Q: The target is a LytR/AlgR family response regulator from Streptococcus ferus.

Target sequence: MKLELIKDLSLTENIAKIFYQTLDLETQEVIDVIEKNRRYLHGFQDKRLYLIDPRKVLRIFSENKAVFIETKDGIFKSRHRLYHFEEMLDQYFIKISQGELVNIRAIRELNMSLPGNIEVVLSNGQRSFVARRRLKAFKKALQIGGKRYENT

Starting minibinder: QYIRYSMENFGDFGSDIEELENLIRNLRELIRRLEAEGGDPDIIEIAKWLLEIAEQQLRAARAQ

Backbone model:
Amino acid sequence: MKLELIKDLSLTENIAKIFYQTLDLETQEVIDVIEKNRRYLHGFQDKRLYLIDPRKVLRIFSENKAVFIETKDGIFKSRHRLYHFEEMLDQYFIKISQGELVNIRAIRELNMSLPGNIEVVLSNGQRSFVARRRLKAFKKALQIGGKRYENT
Amino acid sequence: QYIRYSMENFGDFGSDIEELENLIRNLRELIRRLEAEGGDPDIIEIAKWLLEIAEQQLRAARAQ
Repeated sequence: MKLELIKDLSLTENIAKIFYQTLDLETQEVIDVIEKNRRYLHGFQDKRLYLIDPRKVLRIFSENKAVFIETKDGIFKSRHRLYHFEEMLDQYFIKISQGELVNIRAIRELNMSLPGNIEVVLSNGQRSFVARRRLKAFKKALQIGGKRYENT
Repeated sequence: QYIRYSMENFGDFGSDIEELENLIRNLRELIRRLEAEGGDPDIIEIAKWLLEIAEQQLRAARAQ
């Protein structure tokens, strides 16, 4: 593995990008060291591995039997199934349907015009519906976020 | 009917008094309609919670 260090004083935090041919043991060991103190997600785009900060994630969704991580910067393919993220991510990531987790921090708008339906609009304009059987959990997650409002 | 909820400001609807008054009116109408039509109790509770936040913000904006 070749290492290239690039000094960039405009950064607010250090960044790691890993270009790889195969995700071999050596590459995995480097990833493990980087993640030791932070819980980064692994996202793939154009055969490149990106270490994704969970705080920048808008949603995680299934489409055509693949799982994707959507951020402000783009959509990345995951090698993990959706339930992996349900176990890994914090309480602000809520399953709104069988195939979708939403970061409630990313909700820009709620549409509650229908008696049994909530549509969420994310900060990038993505629209998603909360399944009826998930409304109770969704309500609780919003109320937790609201309690933080008074202290910040 | 859209209820704007921004987590970047943790449910802050802003401090514009006219916008807050309009939001509160719209939330009250939504709640009345949902209760009359047998709307989902969890949706009604969310709308009532948002109304509380908007009312608190209106009081704060008027106190400036």

All structures and changes in binding here are computed predictions, not measurements.

What happens with I43F/E45D in the binder?

A: In the binder's second helix, Ile43 touches target Met112, Gly116, Asn117, Ile118 and Leu135, while Glu45 forms a salt bridge with target Lys139. Predicted binding is stronger, making this the best design so far. Phe43 rests against target Met112, Gly116 and Ile118, and Asp45 keeps the bridge. The ring may fill this largely nonpolar patch better, though neither swap is isolated.

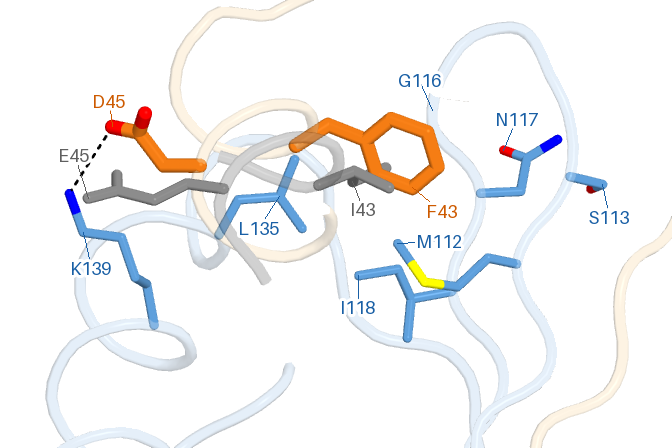
I43F/E45D near target Met112, Ile118 and Lys139, with old side chains gray, new ones orange and target residues blue. Dashes in these pictures mark polar contacts in a single prediction; the discussion ignores those that don't recur across predictions.

Q: What about M7Q/D45N?

A: Binder Met7, in a loop, touches target Leu110 and shares a backbone hydrogen bond with Arg108; Asp45 pairs with target Lys139. This variant has weaker predicted binding and is dropped. The binder sits differently, with Gln7 making no lasting contact and Asn45 only grazing target Leu142. Losing a nonpolar contact, a charge pair or both could be responsible.

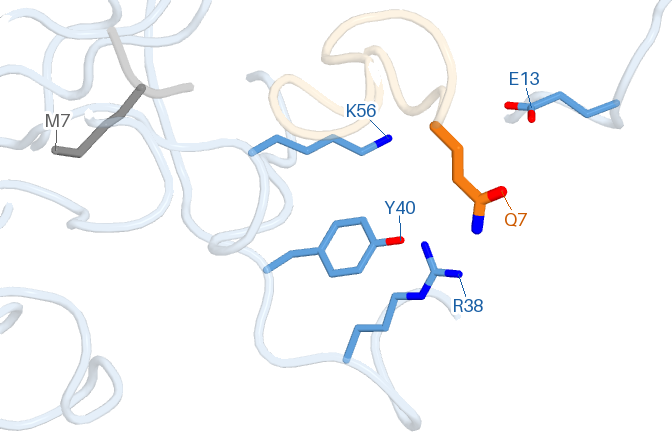
M7Q with target Glu13, Arg38, Tyr40 and Lys56, the old binder overlaid on the new pose.

Q: How does F43W fare?

A: Binder Phe43 lies against target Met112, Gly116 and Ile118. Predicted binding is about the same, so phenylalanine stays. In a shifted pose, Trp43 keeps those partners and hydrogen-bonds to the backbone of target Asn117. The patch seems to accommodate a larger ring without rewarding it.

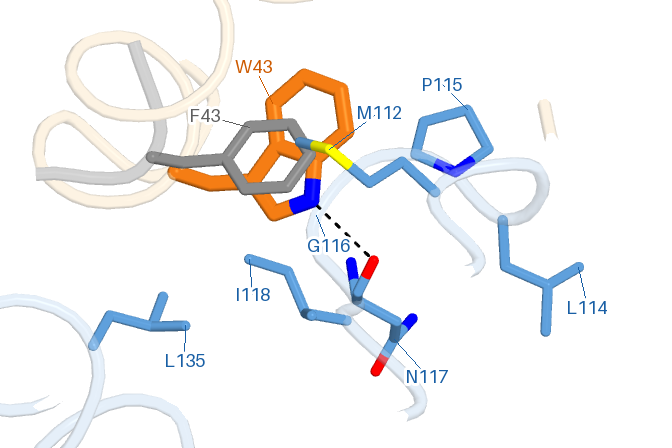
F43W beside target Met112, Gly116, Asn117 and Ile118.

Q: And I3F/R4N/D45Q/W49Q?

A: On the binder's strand, Ile3 pairs backbones with target Met112, and Arg4 forms a salt bridge with target Glu109. Binder Asp45 meets target Lys139, and Trp49 covers target Leu142, Gln143 and Gly146. Binding is predicted to weaken, and the swaps are discarded. The binder adopts a different pose, with Phe3 against target Phe44 and Leu49. Removing salt bridges and a broad ring may undermine the original arrangement.

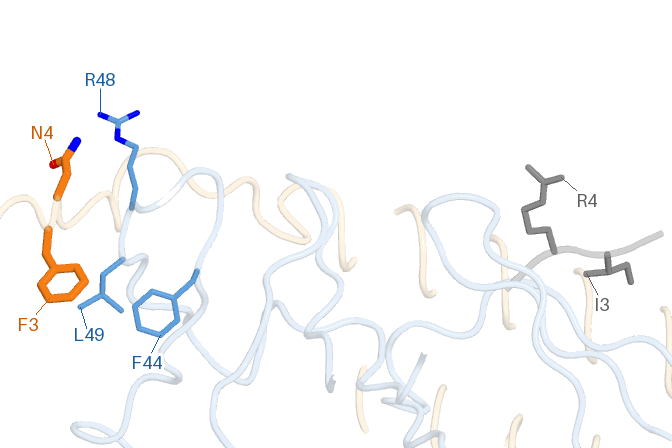
R4N and I3F with target Phe44, Arg48 and Leu49, the old binder overlaid on the new pose.

Q: What does F10L do?

A: The binder's loop residue Phe10 touches target Ile104, Leu142, Gly145 and Tyr149. Predicted binding hardly changes, and Phe10 is retained. Leu10 reaches only target Leu142 and Gly145, suggesting that the ring's other contacts add little.

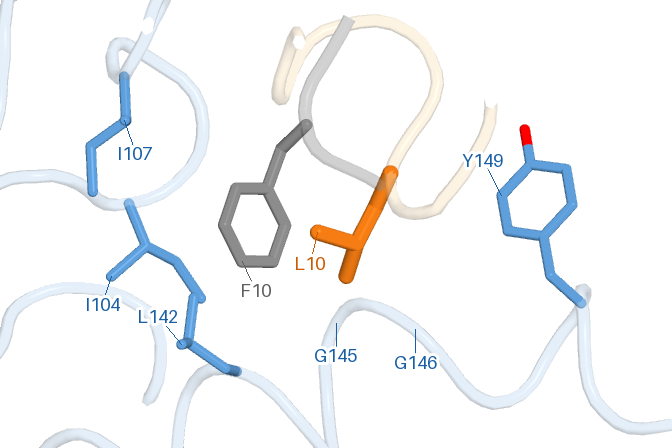
F10L among target Ile104, Leu142, Gly145 and Tyr149.

Q: What comes of Q1E/R4I/R33L/F43H?

A: Binder Gln1 bonds to the backbone of target Leu114, which binder Arg33 brushes. Arg4 pairs with target Glu109, and Phe43 occupies the patch around target Met112. Predicted binding is weaker, so nothing is kept. The binder cannot be placed reliably, leaving its new contacts unknown. A lost salt bridge and a more polar ring are plausible causes.

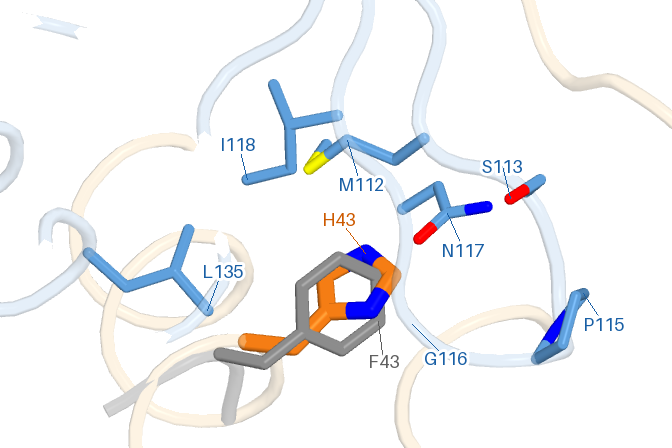
F43H with target Met112, Gly116 and Ile118.

Q: How about S6Y/L34Y/D40L/D42L?

A: Binder Ser6 skims target Arg108 and Glu109, and Leu34 touches target Leu114. Asp40 forms a salt bridge with target Arg132, while Asp42 lies against target Leu135 and Lys136. The prediction is weaker binding, and the variant is set aside. No dependable pose emerges, so it is only a guess that removing acids near the target's basic residues hurts.

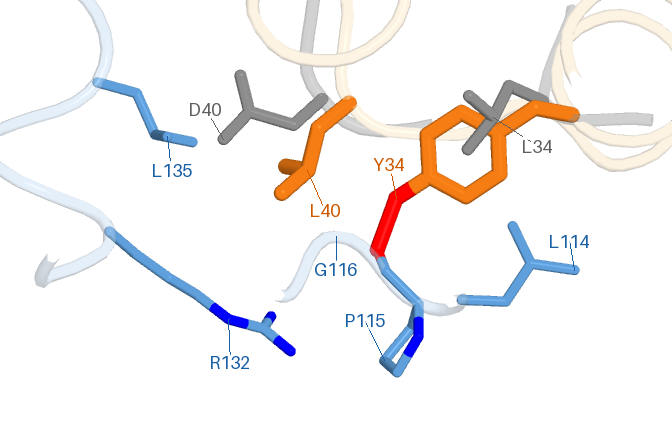
L34Y and D40L with target Leu114, Pro115 and Arg132.

Q: What happens with Y2Q/G11F?

A: Binder Tyr2 hydrogen-bonds to target Asn111 and touches Ser113, while the binder's loop residue Gly11 has no stable partner. Predicted binding strengthens, and this becomes the best design so far. Gln2 hydrogen-bonds to target Glu109, and Phe11 reaches target Leu110. The strand slides, so binder Ile3 now pairs with target Leu110 and binder Arg4 loses its salt bridge. Either the added nonpolar contact or the new alignment could explain the gain.

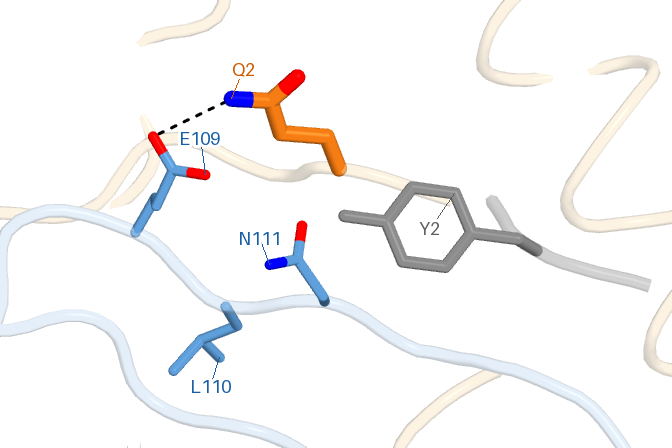
Y2Q with target Glu109, Leu110 and Asn111, the old binder overlaid on the new pose.

Q: And S6I/N9F?

A: Binder Ser6 and Asn9 make only glancing contact, with target Ile107 and Tyr149 respectively. Weaker predicted binding rules this pair out. Phe9 settles against target Tyr149, but the strand shifts and binder Gln2 loses its bond to target Glu109. The new ring contact may not make up for that rearrangement.

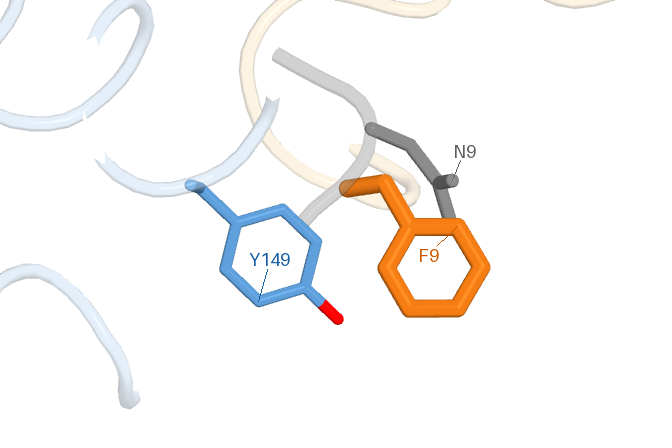
N9F beside target Tyr149.

Q: What does R4L/E8Q do?

A: Binder Arg4 now only brushes target Arg108 and Glu109, and Glu8 grazes target Tyr149. Predicted binding is much weaker, so both swaps are dropped. Leu4 scarcely reaches target Glu109, Gln8 has no steady partner, and binder Gln1 loses its backbone bond to target Met112. These modest changes do not explain so large a loss.

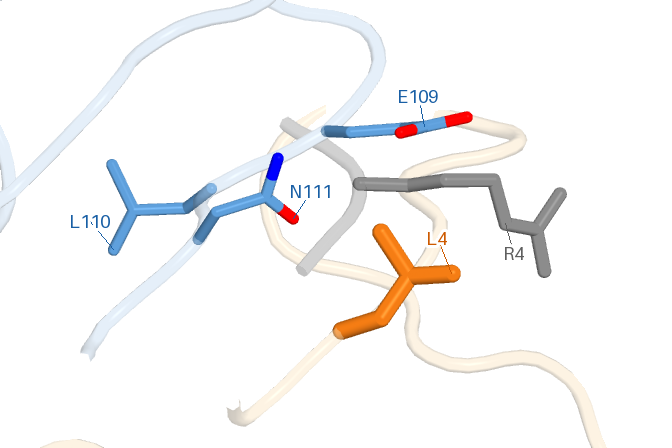
R4L with target Glu109, Leu110 and Asn111, the old binder overlaid on the new pose.

Q: How does W49Y fare?

A: Binder Trp49 spans Lys139, Leu142 and Gln143 on a target helix. With tyrosine, predicted binding is weaker, so tryptophan stays. Tyr49 keeps target Leu142 and Gln143 but misses Lys139, and the pose shifts. The larger ring probably covers this helix better.

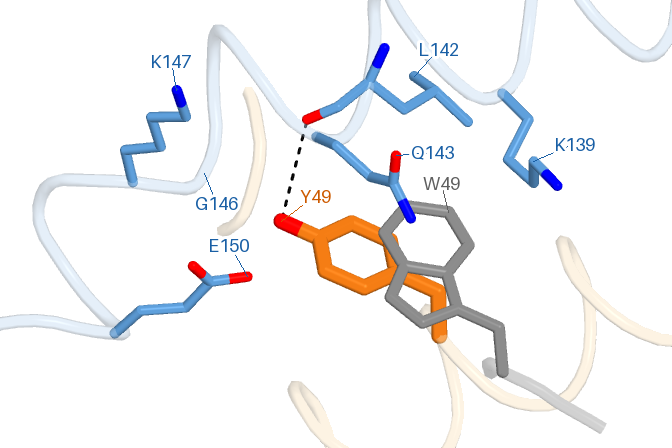
W49Y against target Lys139, Leu142 and Gln143.

Q: What about Q2F/M7P/E8D/D45E?

A: Binder Gln2 bonds to target Glu109, and Met7 nestles against target Tyr92, Ile104 and Arg105. Glu8 skims target Tyr149, and Asp45 pairs with target Lys139. Predicted binding comes out weaker, and none is carried forward. Phe2 moves to target Asn111, Pro7 retains only target Arg105, Asp8 remains peripheral, and Glu45 loses the salt bridge despite its charge. Any of these changes might contribute.

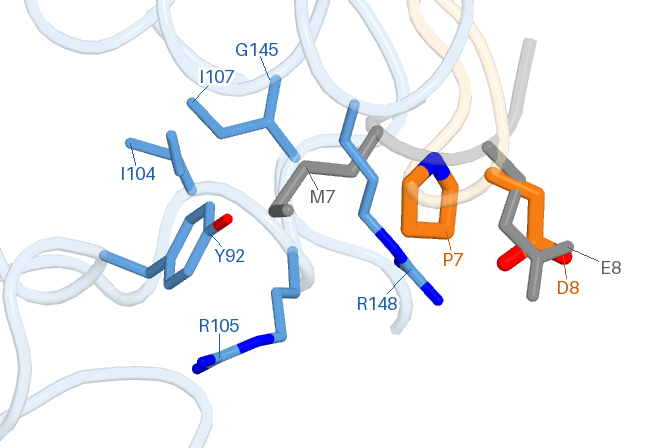
M7P and E8D with target Tyr92, Ile104, Arg105 and Arg148.

Q: And Q1M?

A: Binder Gln1 shares a backbone hydrogen bond with target Met112. The swap gives stronger predicted binding and joins the best design so far. Met1 makes the same bond with no new partner, so the contacts leave the gain unexplained.

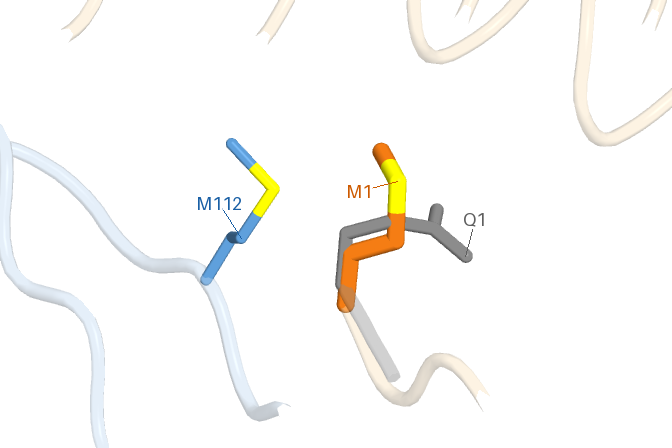
Q1M beside target Met112.

Q: What comes of I3V?

A: Binder Ile3 pairs backbones with target Leu110 and leans on Met112. Predicted binding is essentially unchanged, and Ile3 stays. Val3 keeps the hydrogen bond but loses target Met112, suggesting that the backbone matters more here than the extra methyl group.

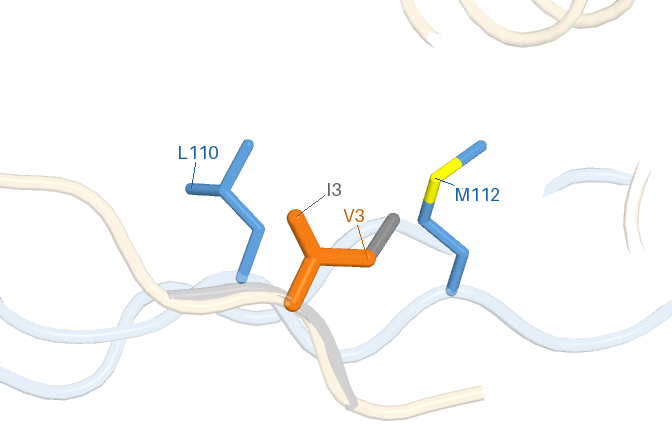
I3V with target Leu110 and Met112.

Q: How about I3V/F43V?

A: Binder Ile3 has those same partners, and Phe43 covers target Met112, Gly116 and Ile118. Binding is predicted to be far weaker, and the variant is rejected. Val43 touches target Gly116, Ile118 and Leu135 but no longer Met112. Since I3V alone made little difference, F43V is the likely cause, probably because valine is too small for the patch.

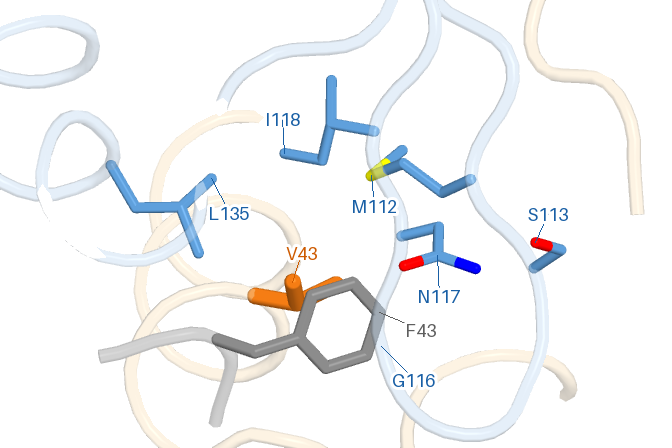
F43V among target Met112, Gly116, Ile118 and Leu135.

Q: What happens with Y5F/S6P/E8S/L30M?

A: Binder Tyr5 touches target Ile107 and Leu142 and pairs backbones with Arg108. Binder Ser6 and Glu8 hardly reach the target, and Leu30, in the first helix, meets target Leu114. Predicted binding is stronger, so this is now the best design so far. The strand slides again, pairing Phe5 with target Leu110 and Met1 with target Leu114. Met30 stretches across target Met112, Ser113 and Leu114. Its flexible nonpolar chain may help, as may the realignment, but the credit cannot be divided.

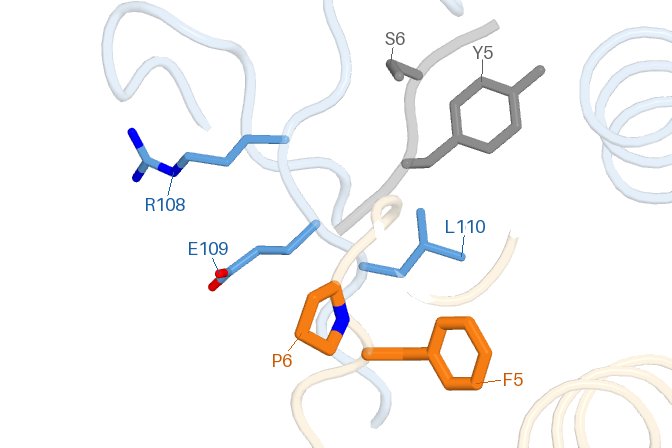
Y5F and S6P with target Arg108, Glu109 and Leu110, the old binder overlaid on the new pose.

Q: What does F43H do on its own?

A: Binder Phe43 still sits on target Met112, Gly116 and Ile118. Predicted binding weakens sharply, so it stays. In a shifted pose, His43 hydrogen-bonds to the backbones of target Met112 and Asn117. Those bonds probably fail to repay the cost of taking a smaller, polar ring out of water.

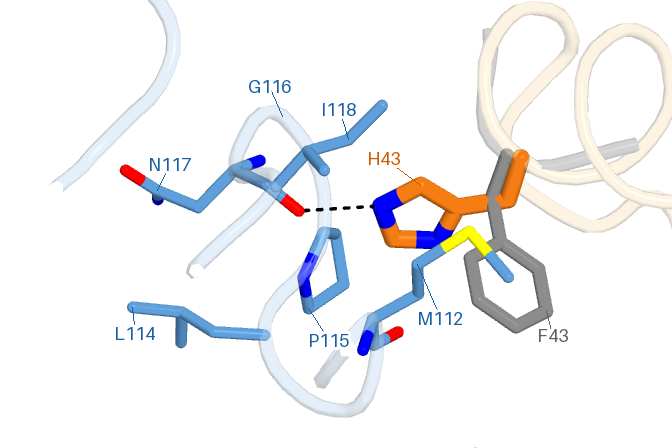
F43H with target Met112, Asn117 and Ile118, the old binder overlaid on the new pose.

Q: And M30D?

A: Binder Met30 lies along target Met112, Ser113 and Leu114. The result is much weaker predicted binding, and methionine is retained. Asp30 makes no lasting contact. A short, charged side chain seems ill suited to a surface that both leucine and methionine reach.

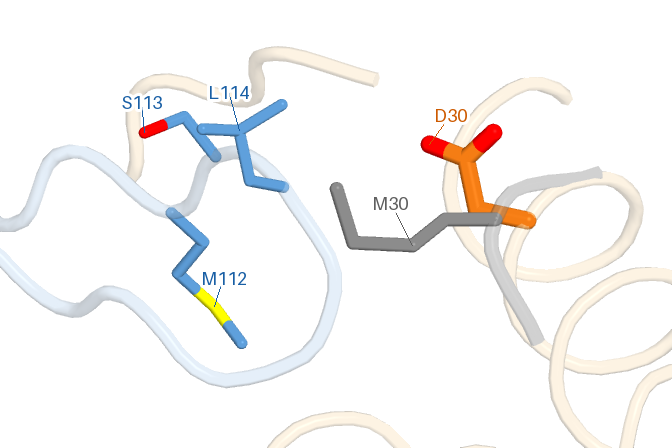
M30D near target Met112, Ser113 and Leu114.

Q: How does F43N/I46T fare?

A: Binder Phe43 covers its usual patch, and Ile46, a helical turn away, touches target Ile118, Leu135 and Lys139. Predicted binding is far weaker, and neither swap is kept. Asn43 bonds to the backbone of target Pro115, Thr46 touches target Met112, Ile118 and Lys139, and binder Asp45 loses its salt bridge. Smaller polar residues probably sacrifice nonpolar burial, though their separate effects are unknown.

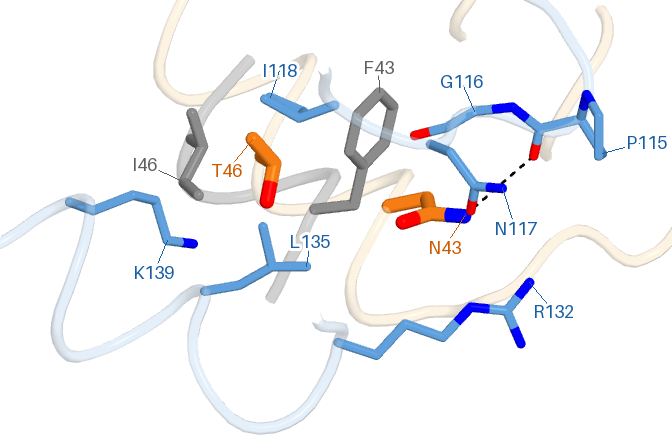
F43N/I46T with target Pro115, Ile118, Leu135 and Lys139.

Q: Which design is best overall?

A: It combines I43F/E45D, Y2Q/G11F, Q1M and Y5F/S6P/E8S/L30M, and its predicted binding is far stronger than the starting design's, with a confidently modelled interface.

Final sequence: MQIRFPMSNFFDFGSDIEELENLIRNLREMIRRLEAEGGDPDFIDIAKWLLEIAEQQLRAARAQ

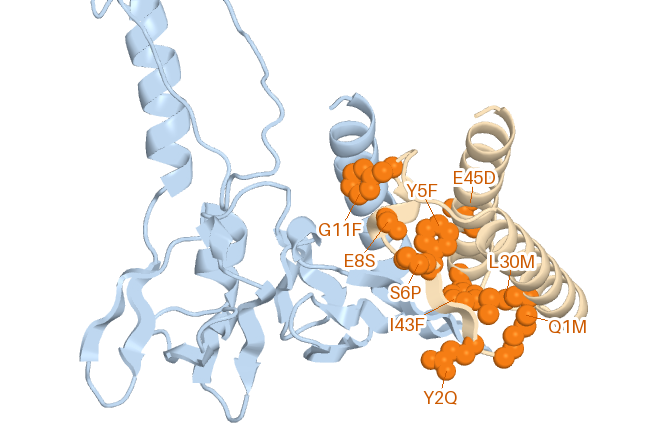
The final complex, with the target pale blue, the binder pale orange and side chains that differ from the start as orange spheres.

Q: What does this target want from a binder?

A: The predictions favor a strand and flanking loops that pair with the target's backbone, with binder positions 1, 3, 5 and 7 meeting target Leu114, Met112, Leu110 and Arg108. Methionine is preferred to glutamine at position 1, for unclear reasons.

From the binder's helices, they favor a large, mostly nonpolar ring at 43, phenylalanine or tryptophan, over target Met112, Gly116 and Ile118. They also favor a nonpolar chain such as methionine at 30 beside target Leu114, and tryptophan at 49 across target Lys139, Leu142 and Gln143. Support for binder Phe11 and Ile46, and for the salt bridges from Arg4 to target Glu109 and Asp45 to target Lys139, is less direct because it comes from combined swaps.

The predictions argue against small or polar residues at binder position 43, aspartate at 30 and tyrosine at 49. Around target Met112, they favor keeping nonpolar coverage over trading it for hydrogen bonds.